# A nanobody against the ANTAR domain-containing protein of Kribbella steppae

A histidine at the end of a helix marks this site on the ANTAR domain-containing protein from Kribbella steppae. Beyond it, a short loop leads into a second helix that presents a glutamate and a largely hydrophobic face. Our binder is a 124-residue nanobody. All structures and binding effects here are computed, and would need confirming by experiment.

Target sequence: MTVDDHGGSDRQPDDELDHPLVDSRETAALREQATEVLARYHQIELAEAAMLLFVLAEYRDCSVDALAVEVLRKAAARRATPDEPAS

Starting nanobody: QVQLQESGGGLVQAGGSLRLSCAASEHTSSFKLLGWFRQAPGKEREFVAAIFTNSDETYYADSVKGRFTISRDNAKRTQYLQMSSLKPEDTAVYYCAAARRLRGFTNAPDYDYWGQGTQVTVSS

Predicted complex (target, then binder):
């Protein structure tokens, strides 16, 4: 096997695939879960809740992903509190 | 046709309190969003407070957090703005607003219906 084509055959190097951002799949899942929580909590359509997530992030001056985490944390806290009614 | 009418404005000394009311021609549950805005002379109308009617979650401008409280009474068709620890910079015309859809809450175009405004003047 000799060295082939050391010239300008840069036209067809299929040697690497684009790497997807791993956090984009996880953040999309977090956003979807937070959107569902907002929709149930405020009794609004999913499309309205999806927009509300972005609006609340702007209001808080934080990332949408940070807001999604906070929404999920608050929802978990609400479930934990009502599930333990003391006599 | 939706009608909103503010009342309760007036002159108050700094440090004082005032409660604004906004009577609506419909129950507050017919709107998804209620809010208050204010406009001082020479300034643009600015967001003060909002409440989402299905959850009763509330939101405030930073300048009024801890001093102002928005609330509503569905049976009375009324929303309220309780103002305390008032400052001269709170002097403005206050407007109540409502929307049937939730598109955002801090900008005037997010709201469909508006009152005529009530003057609040805080003297030093």

Numbering runs sequentially along each chain and follows no antibody scheme. Initially, the binder's CDR2 loop meets that histidine, target H42, and its neighbors Y41 and Q43. CDR1 touches target I44, while CDR3 lies along target L52, V55, L56 and Y59. Each variant is made from the working design, the best so far, and compared with it.

## The CDR2 and CDR3 contact surface

The N54D, F105L variant is predicted to bind the target far worse. In CDR2, N54 hydrogen bonds to the backbone of target H42, and in CDR3, F105 rests on target V55, L56 and Y59. The variant cannot be placed reliably on the target. Losing either the amide donor or the aromatic ring could be responsible.

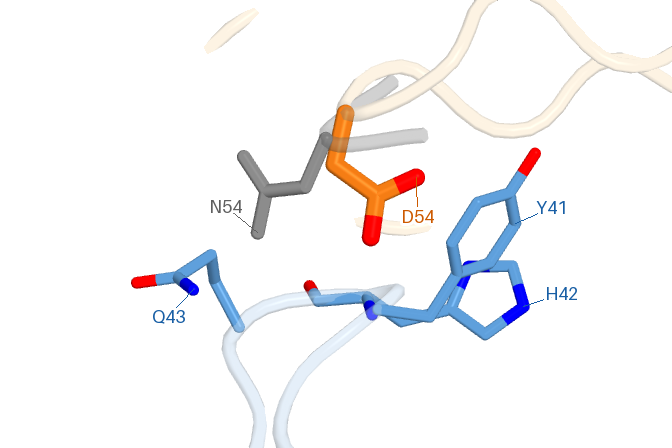
N54D beside target Y41, H42 and Q43, with the old side chain gray, the new one orange and target residues blue. The close-ups each come from a single predicted structure, whose polar contacts are dashed; the text counts only contacts that most of the models share.

The binder bearing G104E is expected to engage the target less tightly than the working design does. G104 in CDR3 only grazes target V55, and the variant has no dependable placement. A charged side chain may be hard to accommodate beside this nonpolar surface.

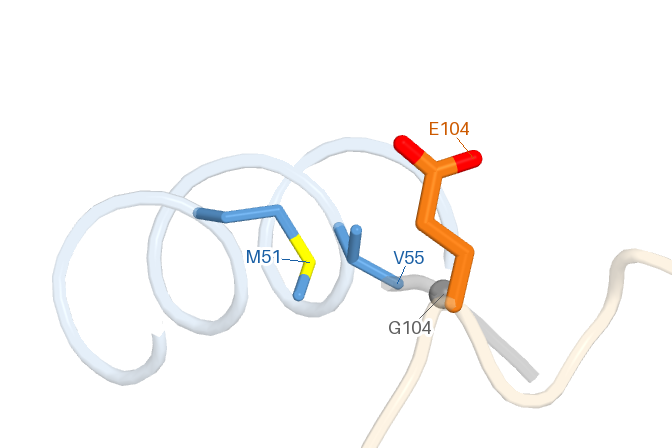
G104E near target M51 and V55.

For E57Y with Y59F, computed affinity shows a steep decline. In CDR2, E57 hydrogen bonds to target Y41, and binder Y59 lies against target L56 and Y59. The mutations remove a carboxylate and a hydroxyl, but the resulting geometry is uncertain and their effects cannot be separated.

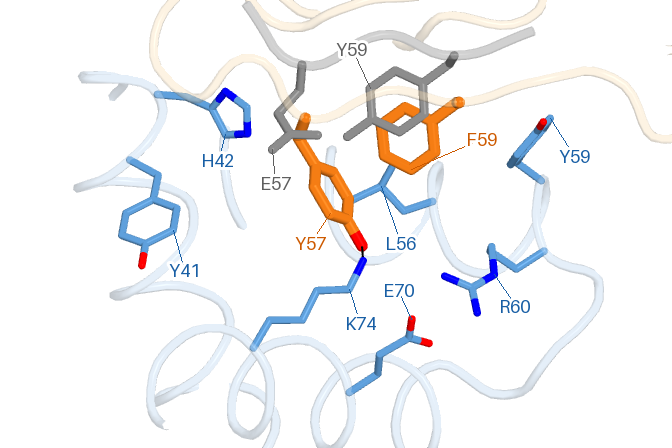
E57Y and Y59F with target Y41, H42, L56 and Y59.

As a result of Y59R and G104T, much predicted affinity is lost. Arginine puts a flexible, charged chain where a ring meets target L56 and Y59, while threonine adds bulk near target V55. Either might disturb the fit, and no convincing complex emerges.

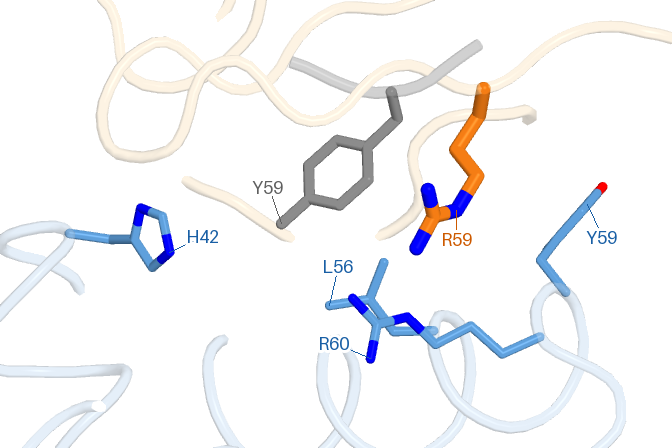
Y59R among target H42, L56, Y59 and R60.

With R101E and F105Y, the modelled binder grips the target far worse. R101 in CDR3 brushes target E48, so reversing its charge could cause repulsion. Tyrosine at 105 could also bring a hydroxyl into a hydrophobic contact. Both ideas are inferences, since the new contacts are unresolved.

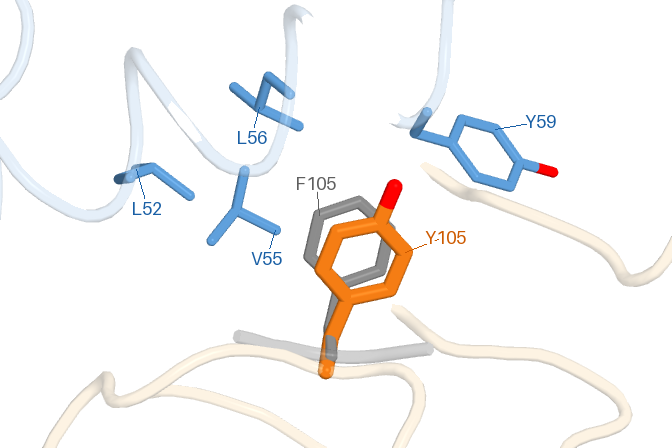
F105Y facing target L52, V55, L56 and Y59.

Y59P is predicted to make a poorer binder than the working design. Proline removes the ring lying on target L56 and Y59, and no reliable pose results. It may also distort the strand leading to binder Y60, a framework residue whose backbone hydrogen bonds to target Y59.

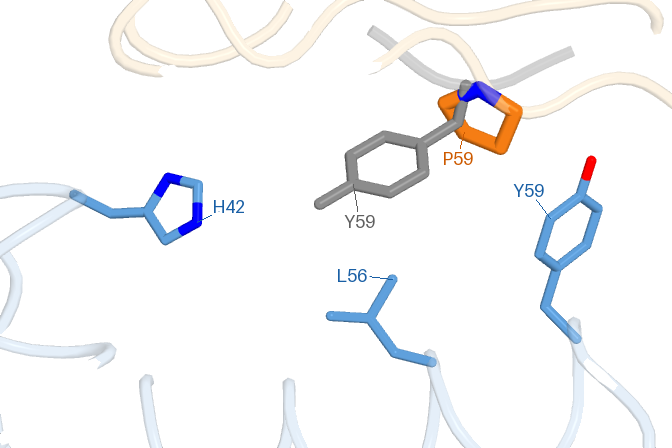
Y59P near target H42, L56 and Y59.

## Side chains facing the two helices

The F52W variant is expected to bind the target worse. F52 in CDR2 sits against target H42 and L52, spanning the helices. The larger indole may not fit there, although the model is too uncertain to show a clash.

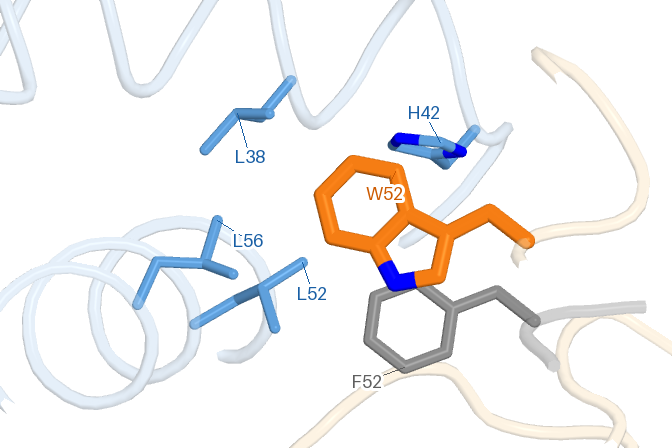
F52W with target L38, H42, L52 and L56.

The binder bearing F105W engages the target far less tightly in the prediction. Phenylalanine covers target V55, L56 and Y59, whereas the tryptophan variant finds no clear binding position. Aromatic character alone seems insufficient, so ring size and shape probably matter.

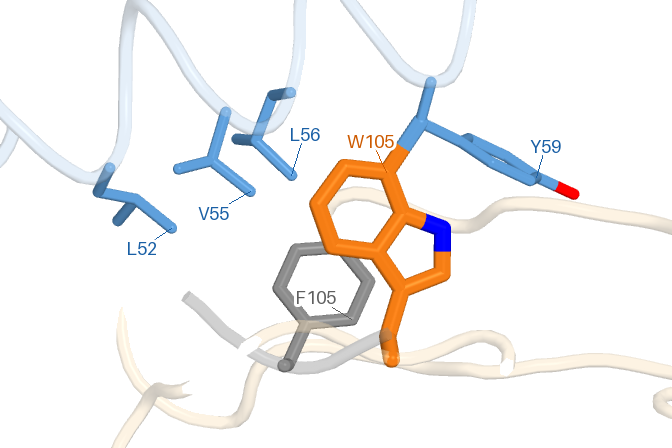
F105W beside target L52, V55, L56 and Y59.

For K32H with E57L, the affinity estimate falls sharply. K32 in CDR1 leans on target I44, and histidine there would be shorter and mostly uncharged. Leucine cannot reproduce the hydrogen bond from binder E57 to target Y41. No trustworthy pose is available, and either mutation could contribute.

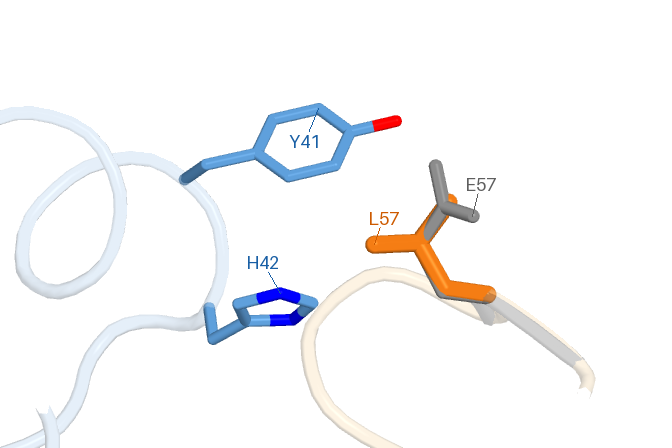
E57L, laid onto the earlier design's pose, beside target Y41 and H42.

## The CDR3 edge

As a result of G104Y, predicted affinity is lost. Glycine's light touch on target V55 gives way to an unresolved complex. Since both an acidic and an aromatic replacement fare worse, this position may need glycine's small size or its backbone freedom.

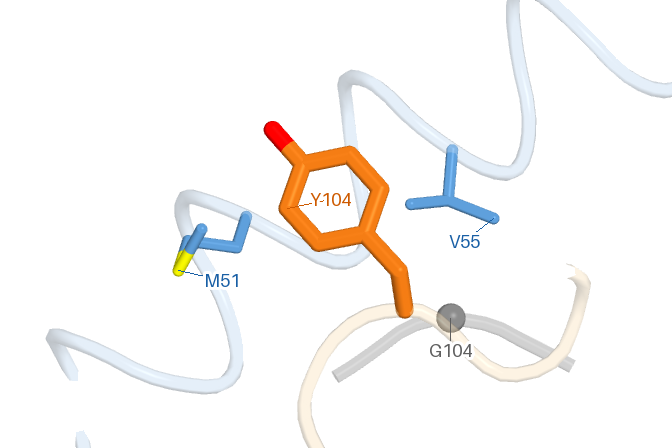
G104Y next to target M51 and V55.

With R101K, the binder is predicted to grip the target about the same. Lysine keeps the positive charge and, like arginine, only skims target E48. The working design retains R101 and is still the starting sequence.

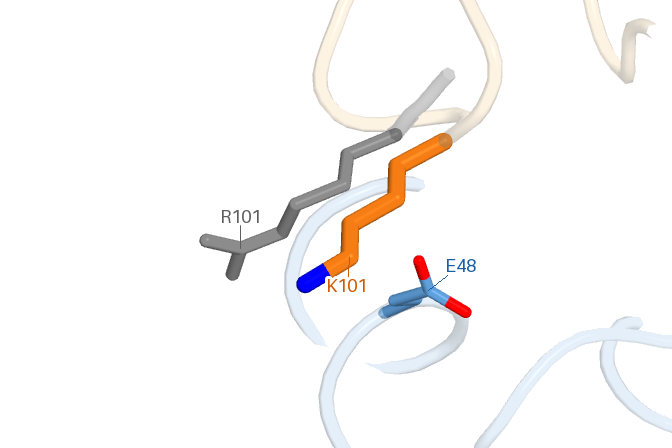
R101K beside target E48.

## CDR2 around the histidine

S55Q with E57L gives what is computed to be a far poorer binder. In CDR2, S55 hydrogen bonds to target H42, and E57 to target Y41. Lengthening one side chain and making the other nonpolar could disrupt this arrangement, but the new contacts cannot be assigned.

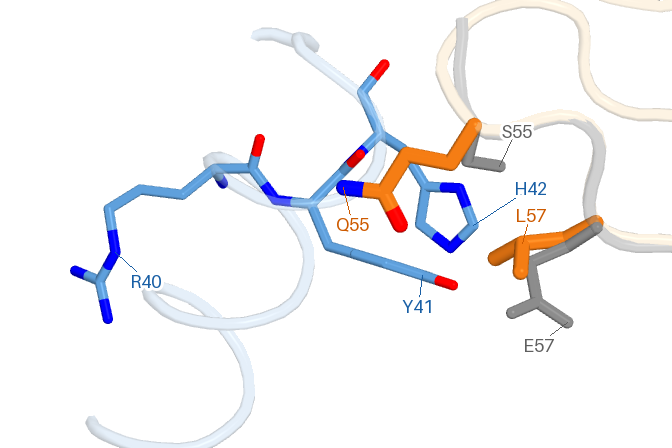
S55Q and E57L, laid onto the earlier design's pose, with target R40, Y41 and H42.

The F52L, T106V variant is predicted to bind the target far better, and it becomes the working design. Binder L52 keeps the contact with target H42 but, in this model, no longer reaches target L52. V106 in CDR3 only grazes target Y59, as threonine does.

Elsewhere, binder F105 gains contact with target L52, binder K32 meets target E48, and the backbone of binder L102 hydrogen bonds to that glutamate. Binder N54 loses its bond and packing with target H42, and binder E57 its packing against target Y41. A smaller residue at 52 may let the loops settle differently, but neither mutation is tested alone, so the gain belongs to the pair.

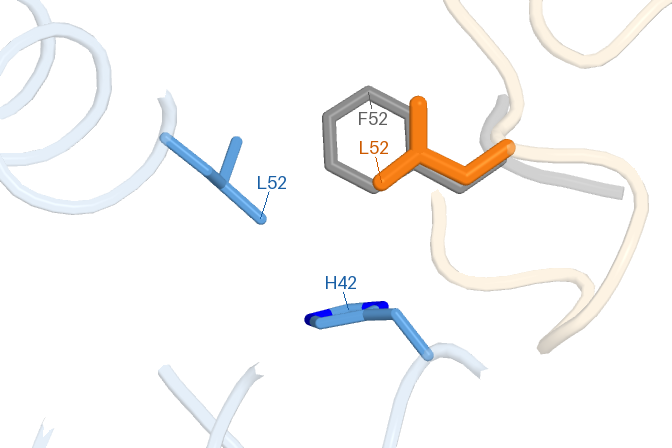
F52L with target H42 and L52.

The binder bearing S55I and Y59S is modelled to engage the target far less tightly than the new working design. The serine bond to target H42 disappears, as does the ring against target L56 and Y59. The nanobody adopts a different pose, with its I55 on target F54 and its S59 hydrogen bonded to target E48. These new contacts apparently do not compensate.

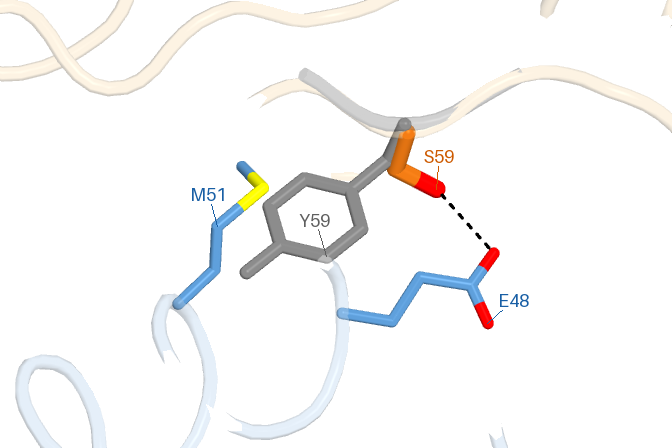
Y59S near target E48 and M51, with the old binder laid onto the new pose.

## The hydrophobic face and the adjoining loop

For F105L alone, predicted affinity shows a large decline. F105 spans target L52, V55, L56 and Y59, while leucine reaches only V55. The broad phenyl ring seems to cover this helix in a way that a branched chain cannot. This mutation might also account for the earlier N54D, F105L result, leaving the effect of N54D unknown.

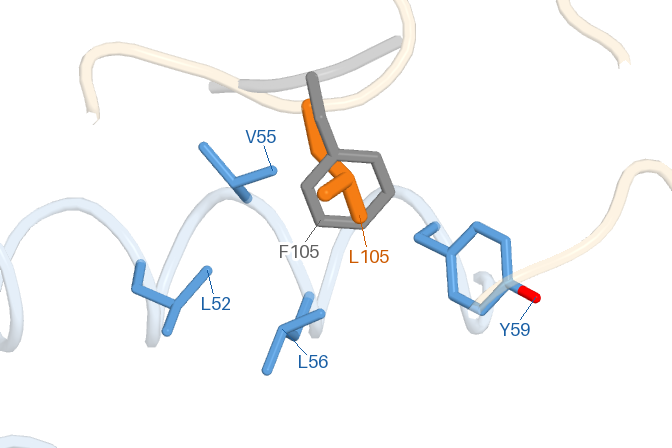
F105L facing target L52, V55, L56 and Y59.

As a result of L52I and S55Q, computed affinity drops. Isoleucine touches target L52 as well as H42, while glutamine trades serine's bond to target H42 for one to the backbone of target Y41. Binder N54 shifts its bond from the backbone of target Q43 to that of Y41. Binder K32 gives up a salt bridge with target E48 and instead meets target I44 and the Q43 backbone. The lost interactions may be worth more than their replacements, though neither mutation can be singled out.

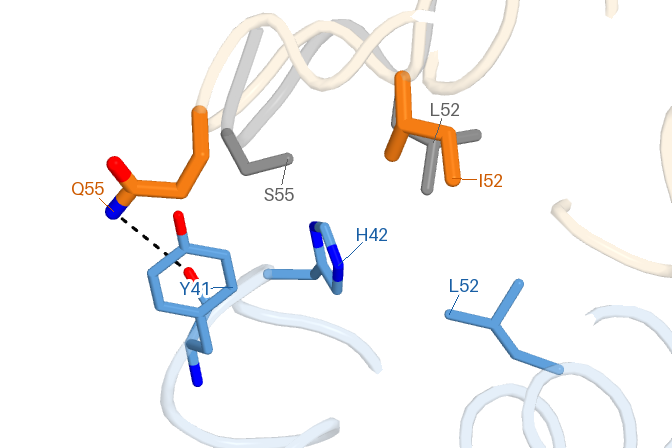
S55Q and L52I with target Y41, H42 and L52.

With Y59F, the binder is expected to grip the target far worse. Phenylalanine lies against target L56 and Y59 just as tyrosine does, so the contacts do not explain the loss. The hydroxyl appears to matter even without an identified partner.

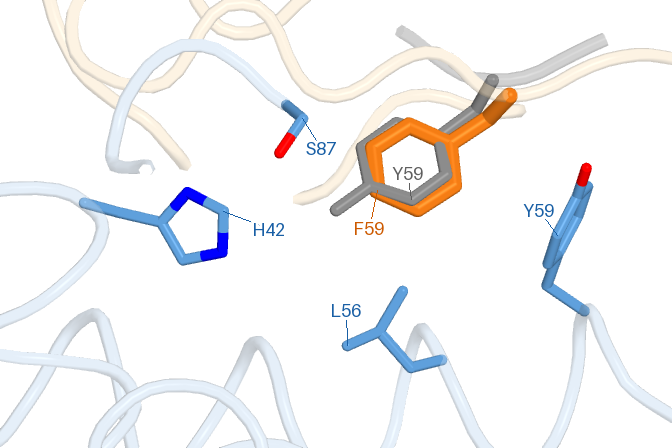
Y59F among target H42, L56, Y59 and S87.

N54G is predicted to make a far better binder than the working design, and it is carried forward. Before the mutation, N54 rests against target Q43 and hydrogen bonds to its backbone. Glycine bonds to Q43 through its own backbone, and binder L102 gains contact with target I44. Removing the side chain may let CDR2 turn more comfortably against the target's loop.

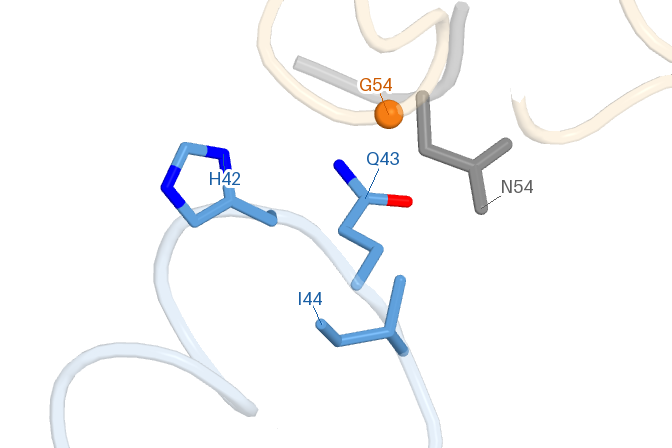
N54G beside target H42, Q43 and I44.

## The whole interface

The best design overall carries F52L, N54G and T106V. It is predicted to bind far better than the start, and its interface is modelled with confidence.

Final nanobody: QVQLQESGGGLVQAGGSLRLSCAASEHTSSFKLLGWFRQAPGKEREFVAAILTGSDETYYADSVKGRFTISRDNAKRTQYLQMSSLKPEDTAVYYCAAARRLRGFVNAPDYDYWGQGTQVTVSS

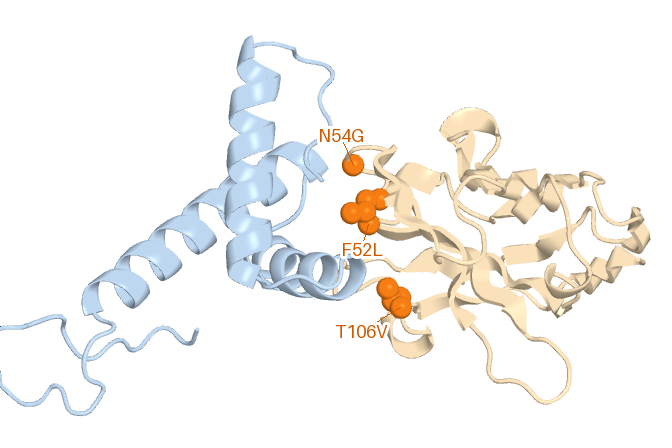
The final complex, with the target pale blue, the binder pale orange and the side chains that differ from the start as orange spheres.

On the target's hydrophobic helix, the predictions favor particular rings: phenylalanine at binder 105 across target L52, V55, L56 and Y59, and tyrosine at binder 59 against target L56 and Y59. The backbone of binder Y60 adds a hydrogen bond to that target tyrosine. Nearby, binder L102 covers target I44 and L52 and bonds through its backbone to target E48, which also forms a salt bridge with binder K32.

Around target H42, they favor a compact CDR2. Binder L52, introduced together with V106, touches target H42 and L52 in the final model, and binder G54 offers its backbone to target Q43. Binder S55 and E57 supply polar partners for target H42 and Y41, though replacements for them are tested only in double mutants.

The predictions argue against tryptophan at binder 52 or 105, leucine at 105, bulky residues in place of G104, and every replacement tried for binder Y59, even phenylalanine. They favor small or polar residues around the histidine and its loop, with closely matched rings on the hydrophobic helix.